# Mutations in a nanobody designed against an S4 domain protein

Target, an RNA-binding S4 domain-containing protein from Alphaproteobacteria: MRRPEESPPERLRIDVWLWRARVARTRALAVGLVQSGHVRVNGQRVRAPGHGLKRGDVLTIALSAAVRVLRVAEFGERRGPAAEAQALFEELGDGDGRLA

Starting nanobody (VHH): QVQLVESGGGLVQPGGSLRLSCAASGFTFSSYMMTWVRQAPGKGPEWIATIFTDGDAWYADSTKGRFTISRDNAKNTLYLQMTSLKPEDTALYYCARFDYYGSRAGKYAYRGPGTQVTVSS

Structure prediction before any mutation:
């Protein structure tokens, strides 16, 4: 039995998104990144891995050697290759703190 | 115009401490997250710490536990307290304002000229 096809989802879990976007190598690492308080959505700290992202949300993400600022462009349907992952977001500013 | 001016660098022995300051002008300082970055000779820039408008702070693993970022919004000043300094901390230290609200690419980062920190016996 096939459910009716609908519009693309309005929300995607932040842990799934981070994994699909290749911000985190594994889903478990994405969960840990969120739970440790290293992600802000539209300036607000988010610790719930199931937080629902919307297209247009701006994420600020702390990694071990960089801070990234990403605007959610799309959710995708899977963790694809790097080029597909890069289409899921727009990198905003030089959020990694590495300056020329 | 946006202006950032660092100070407080100098020569210090290993294990020593320094406090860097960054005087900001030309923008609403309290509305922006602020960052310290360093660049050692022959290396690319290295992120050190970021402080958010609510005072929360994130640190690179290399400096966690030794460095403290802080801000005084009344004085438009960003600080970096450095302790337990090591020779590998020798670098030119810059403060920077993230400008991800800028042009369509959001590529502009405002930074100061930097202040030199030299850790040597």
């Amino acid at each position: 039995m096939r459910r009716p096809e609908e519009s693309p989802p309005e929300r995607l879990r932040i842990d799934v998104w981070l994994w699909r976007a290749r911000v985190a190598r594994t889903r478990a690492l994405a969960v840990g990144l969120v739970q440790s308080g290293h992600v802000r959505v539209n300036g607000q700290r988010v610790r719930a891995p199931g937080h629902g992202l919307k297209r247009g949300d701006v994420l600020t993400i702390a990694l071990s050697a960089a801070v990234r600022v990403l605007r959610v462009a799309e959710f995708g349907e899977r963790r694809g290759p790097a080029a597909e992952a890069q289409a899921l977001f727009e990198e905003l500013g030089d959020g990694d703190g590495r300056l020329a | 115009q946006v202006q950032l001016v660092e100070s407080g660098g100098g020569l210090v022995q290993p294990g020593g401490s320094l406090r860097l300051s960054c005087a900001a002008s030309g923008f609403t300082f309290s509305s922006y997250m602020m960052t310290w970055v360093r660049q050692a000779p022959g290396k690319g820039p290295e992120w050190i710490a970021t402080i958010f408008t609510d005072g929360d702070a994130w640190y690179a693993d290399s400096t966690k536990g030794r460095f403290t970022i802080s801000r005084d919004n009344a004085k438009n000043t960003l600080y970096l307290q450095m302790t337990s300094l090591k020779p590998e901390d020798t670098a030119l230290y810059y403060c920077a304002r993230f400008d991800y609200y800028g042009s369509r690419a959001g590529k502009y980062a405002y930074r100061g000229p930097g202040t030199q920190v030299t850790v040597s016996s």

The site spans several target strands and their adjoining loops. It includes two positively charged residues, Arg40 and Arg45, a largely nonpolar surface from Val58 to Val69, and part of the target's C-terminal tail. The nanobody meets it with both its framework and its complementarity-determining regions (CDRs).

All structures and outcomes here come from computational predictions of the interface, not from measurements. Each design makes one mutation in the parent sequence, meaning the best nanobody so far, and is compared with it.

1. Asp54, in CDR2, forms salt bridges with target Arg40 and Arg45. What is the effect of mutating Asp54 to Gln? Result: Predicted binding is much weaker, and Asp54 stays. The variant cannot be placed reliably on the target, so its contacts are unknown. Glutamine can form hydrogen bonds but is longer and uncharged, which suggests that the arginine pair favors a compact, negative partner.

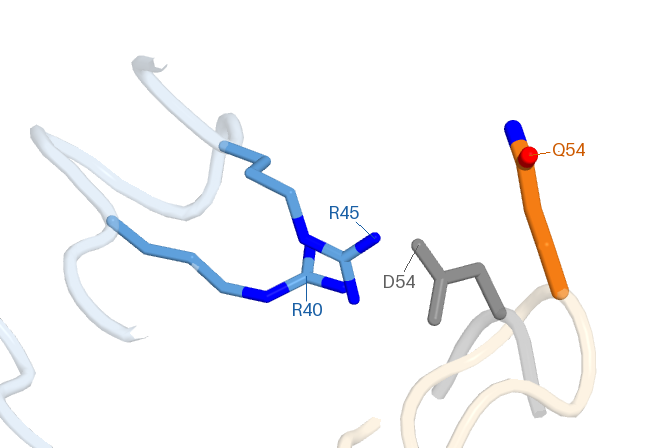
Asp54 to Gln, with the old side chain in gray, the new one in orange, and target Arg40 and Arg45 in blue. Here and below, any dashes link polar atoms that lie close in one sampled model; the text follows the consensus of the predictions, so the two can differ.

2. Nearby Asp56 pairs with the same two target arginines. How does the nanobody fare with Asp56 to Trp? Result: It is a poorer predicted binder, so the parent sequence is unchanged. Its position on the target is uncertain. An indole ring can stack against arginine, but here that probably cannot replace the attraction between opposite charges.

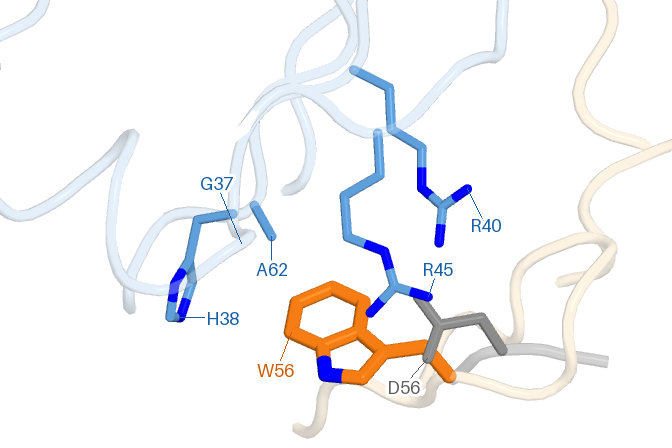
Asp56 to Trp, with target Gly37, His38, Arg40, Arg45 and Ala62.

3. Trp58 of CDR2 lies across target His38, Val39, Arg40, Thr60, Ile61, Ala62 and Val67. What follows from Trp58 to Phe? Result: Predicted binding is far weaker, and the mutation is dropped. No dependable model of the complex emerges. Phenylalanine is still aromatic, but its single ring likely covers too little of this broad patch.

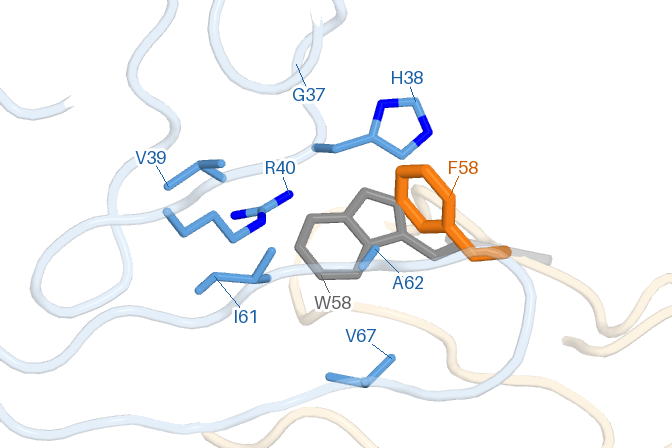
Trp58 to Phe, with target residues including His38, Arg40, Ala62 and Val67.

4. At the same position, facing the target strands that carry Arg40 and Thr60, what does Trp58 to Arg do? Result: This design is a much poorer predicted binder and is set aside. Its contacts cannot be assigned with confidence. Arginine lacks the wide nonpolar face of tryptophan, and it may also be repelled by the target's nearby arginines.

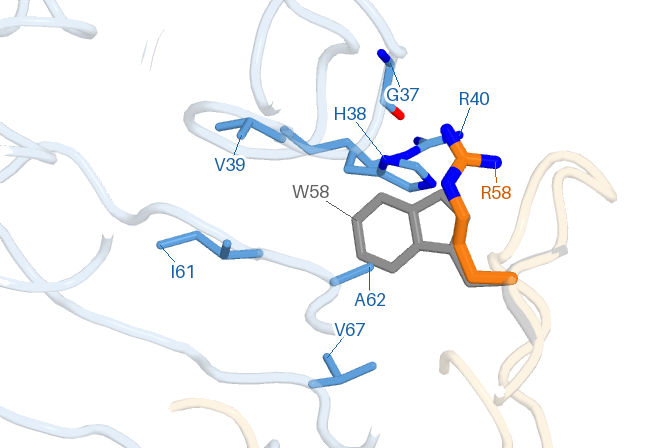
Trp58 to Arg, laid onto the earlier design's pose, with target residues including His38, Arg40, Ala62 and Val67.

5. Trp58 to Asp puts a negative charge where the ring touches target Arg40 and its neighbors. How does it compare? Result: Predicted binding is much weaker, so Trp58 remains. The binding geometry is unresolved. Any attraction to the target's arginines is presumably outweighed by lost packing and the cost of burying a carboxylate against nonpolar groups.

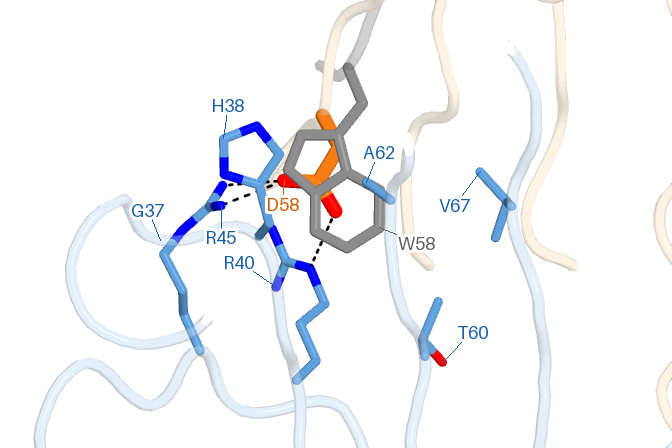
Trp58 to Asp, with target residues including Arg40, Arg45, Thr60 and Val67.

6. Ala105, in CDR3, only grazes target Gly93. What happens on mutating Ala105 to Gly? Result: Predicted binding is much stronger, and this design becomes the parent sequence. The nanobody shifts on the target, and its framework Asp61 gains a further hydrogen bond to target Ser64. Gly105 itself just brushes target Gly95, Gly97 and Arg98. The benefit is therefore probably indirect: losing the methyl group, or gaining backbone freedom, may let the nanobody settle more favorably.

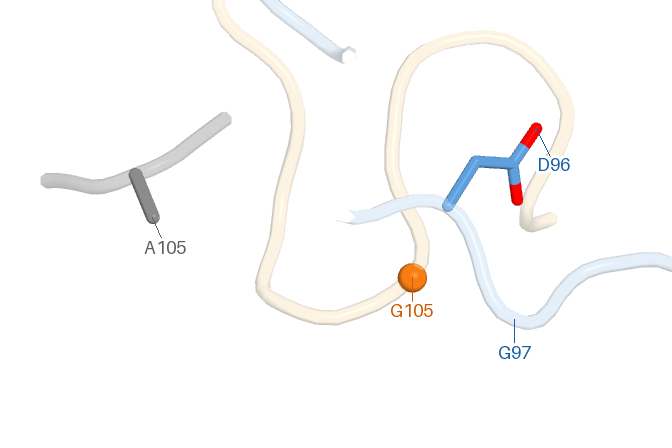
Ala105 to Gly, with the old binder laid onto the new pose, beside target Asp96 and Gly97.

7. In the parent sequence, now carrying Gly105, CDR3 residue Lys107 lightly touches target Val67 and Gly93. What is the outcome of Lys107 to Gly? Result: The variant is a far poorer predicted binder and is not kept. Gly107 retains only a faint contact with target Gly93, the nanobody moves, and its Asp61 loses the added hydrogen bond to target Ser64. Lysine may help set the binding orientation, although its sparse contacts do not explain so large an effect.

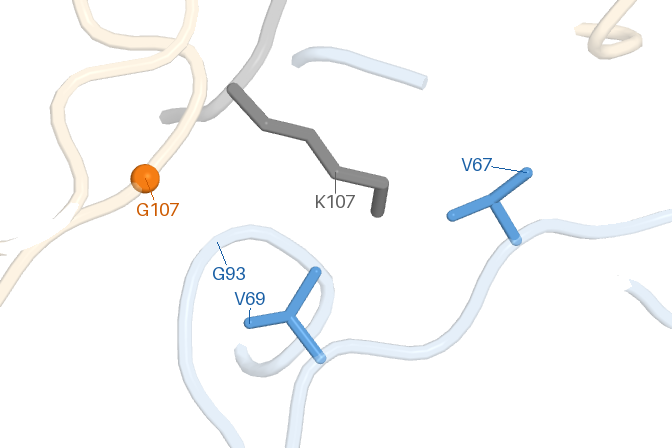
Lys107 to Gly, with target Val67, Val69 and Gly93.

8. Lys107 to Gln offers a long, polar, neutral side chain at the same spot near target Val67 and Gly93. How does it fare? Result: Much weaker predicted binding leaves Lys107 in place. No trustworthy arrangement of the two proteins is found. Since both glycine and glutamine fall short, lysine's positive charge or its full reach may be what matters.

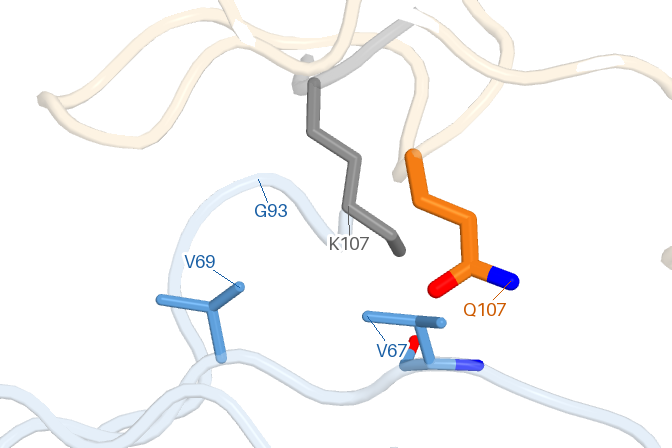
Lys107 to Gln, with target Val67, Val69 and Gly93.

9. Met33, in CDR1, has no consistent contact with the target. What comes of Met33 to Glu? Result: The design is a far better predicted binder, and Glu33 joins Gly105 in the parent sequence. Glu33 has no regular target partner either, but the nanobody's Lys107 gains a hydrogen bond to the backbone of target Val67. The new negative charge might help position that lysine or complement the positive site from a distance. The contacts establish neither explanation.

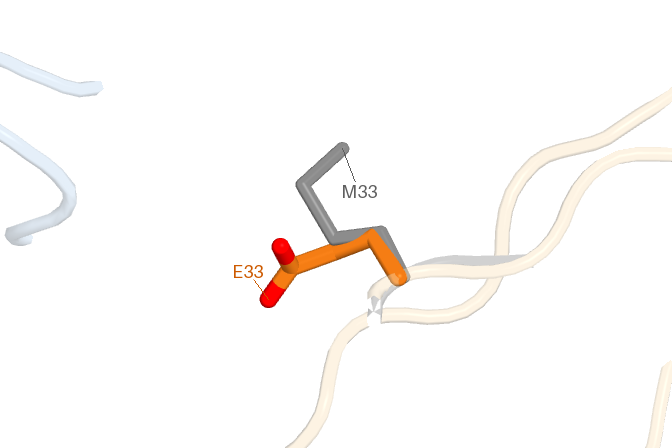
Met33 to Glu, with no target residue close enough to be drawn.

10. In this parent sequence, Trp58 covers the same target patch and also hydrogen bonds to the backbone of target Gly37. What does Trp58 to Arg do in this setting? Result: Predicted binding is far weaker, and tryptophan is retained. Arg58 hydrogen bonds to the backbone of target Ser36 and Gly37, but rests only against Gly37 and Ala62 and lies close to the target's Arg45 and Arg47. Nanobody Phe52 picks up contact with target Thr60, while nanobody Asp61 loses a hydrogen bond to target Ser64. Reduced packing and charge repulsion likely outweigh the new interactions.

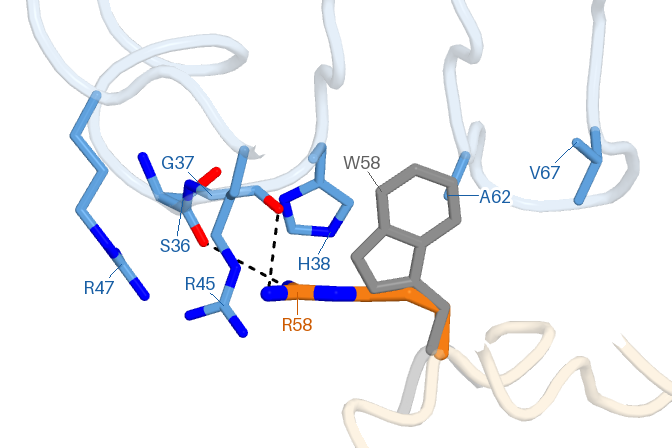
Trp58 to Arg, with target residues including Ser36, Gly37, Arg45, Arg47 and Ala62.

11. Phe52 of CDR2 rests against target Arg40. What is the effect of Phe52 to Tyr, which adds a hydroxyl group to the ring? Result: The mutation gives a much poorer predicted binder and is discarded. The modelled complex is too uncertain to show why. The hydroxyl may crowd its neighbors or become buried without a hydrogen-bonding partner.

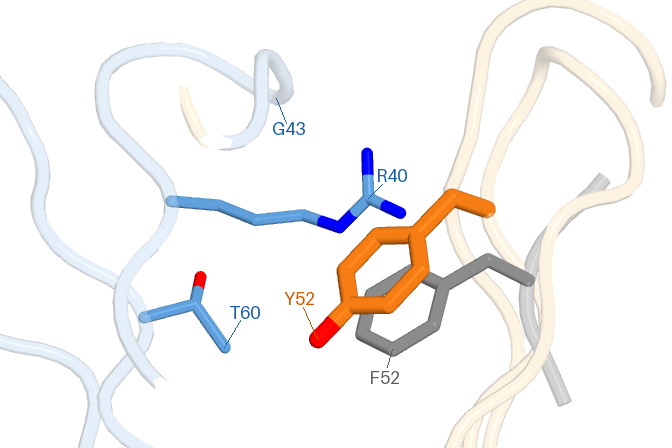
Phe52 to Tyr, with target Arg40, Gly43 and Thr60.

12. With Glu33 and Gly105 present, Trp58 spans the target strands and bonds to target Gly37. How does Trp58 to Phe compare now? Result: Predicted binding is again much weaker, and the parent sequence stands. No reliable placement is obtained. Besides being smaller, phenylalanine lacks the indole NH that can donate a hydrogen bond to a backbone carbonyl, and both differences may count.

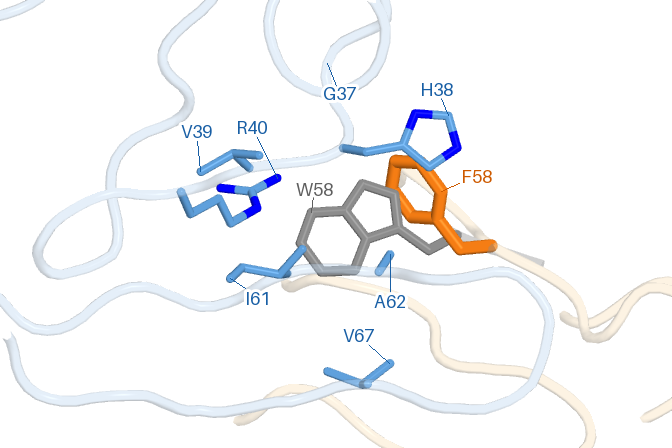
Trp58 to Phe, with target residues including Gly37, His38, Arg40 and Val67.

13. Phe52 to Leu replaces the ring beside target Arg40 with a branched nonpolar side chain. What happens? Result: This is a far poorer predicted binder, so Phe52 stays. Where it would sit on the target is unclear. A flat aromatic face can interact favorably with arginine's positive group in a way leucine cannot. Together with the tyrosine design, this suggests a preference for a plain phenyl ring.

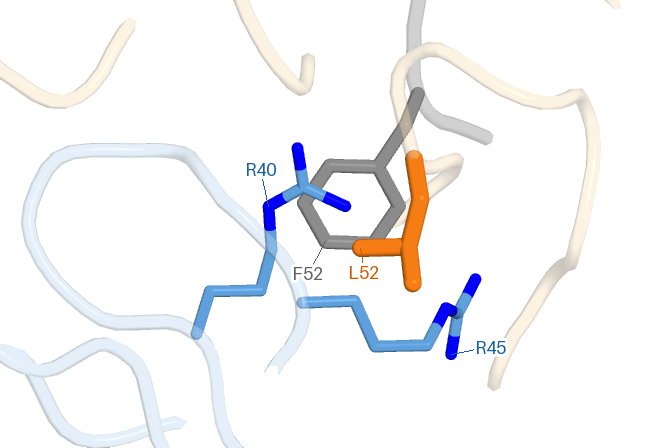
Phe52 to Leu, with target Arg40 and Arg45.

14. Lys107 now lies against target Val67 and Gly93 and hydrogen bonds to the Val67 backbone. What follows from Lys107 to Val? Result: Predicted binding becomes much weaker, and valine is not adopted. Val107 contacts target Val69 and Gly93, and its backbone hydrogen bonds to that of Gly93. These contacts apparently do not compensate for the loss of lysine's charge and its reach to the target backbone at Val67.

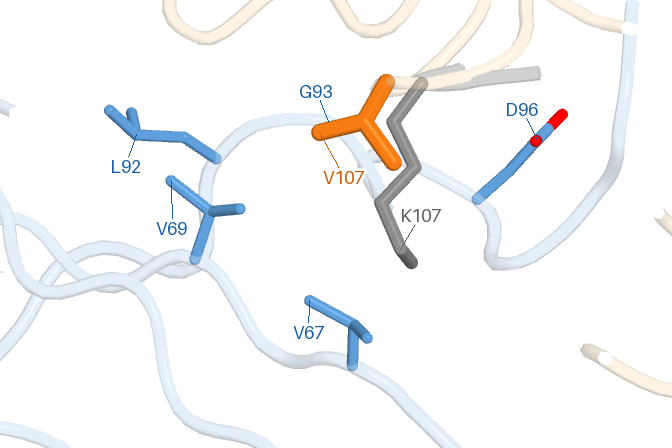
Lys107 to Val, with target Val67, Val69, Leu92, Gly93 and Asp96.

15. What does Lys107 to Gly do with Glu33 present, when the lysine being removed is hydrogen bonded to target Val67? Result: The design is a poorer predicted binder, and Lys107 is kept. Gly107 makes a backbone-to-backbone hydrogen bond with target Arg98, and nanobody Tyr108 comes to rest on target Asp94. These contacts with the tail may recover part of what is lost at the target's Val67.

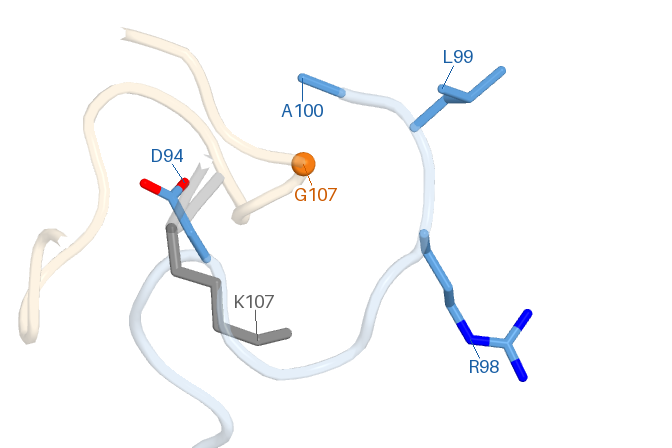
Lys107 to Gly, with the old binder laid onto the new pose, beside target Asp94, Arg98, Leu99 and Ala100.

16. Tyr100, in CDR3, sits against target Thr60 and Val69. How does Tyr100 to Phe fare? Result: Predicted binding is weaker, so the tyrosine remains. Phe100 still touches target Val69 but no longer Thr60. The hydroxyl probably extends the side chain toward that polar threonine, although no hydrogen bond between them is seen.

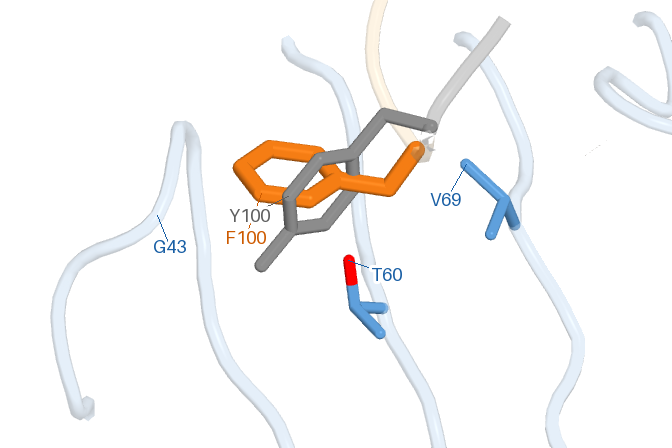
Tyr100 to Phe, with target Gly43, Thr60 and Val69.

The best design overall carries Met33 to Glu and Ala105 to Gly. It is a far better predicted binder than the starting nanobody, and its interface is modelled with confidence.

Final sequence: QVQLVESGGGLVQPGGSLRLSCAASGFTFSSYEMTWVRQAPGKGPEWIATIFTDGDAWYADSTKGRFTISRDNAKNTLYLQMTSLKPEDTALYYCARFDYYGSRGGKYAYRGPGTQVTVSS

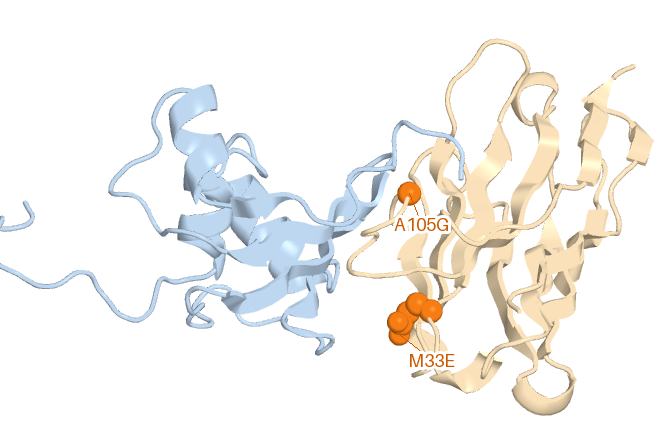
The whole final complex, with the target in pale blue, the nanobody in pale orange, and the changed residues Glu33 and Gly105 as orange spheres.

Against this target, the predictions favor a CDR2 that combines negative charge with aromatic packing. Nanobody Asp54 and Asp56 pair with target Arg40 and Arg45, while Phe52 sets its ring against the first of those arginines. Nanobody Trp58 supplies a broad ring for the target strands and a hydrogen bond to target Gly37. The framework adds Trp47 against target Ala65 to Val67, Asp61 at target Ser64 and Arg111 at target Leu99, though no mutation tests these positions.

In CDR3, the predictions favor tyrosine at position 100, reaching target Thr60 and Val69, and a long, positive lysine at 107, reaching the backbone of target Val67. They also favor glycine at nanobody position 105 and glutamate at 33 in CDR1, both of which seem to act indirectly. They argue against removing the negative charge at 54 or 56, putting a smaller or charged side chain at 58, or using a shorter, neutral one at 107. Even conservative exchanges of the nanobody's aromatic residues at 52, 58 and 100 weaken predicted binding.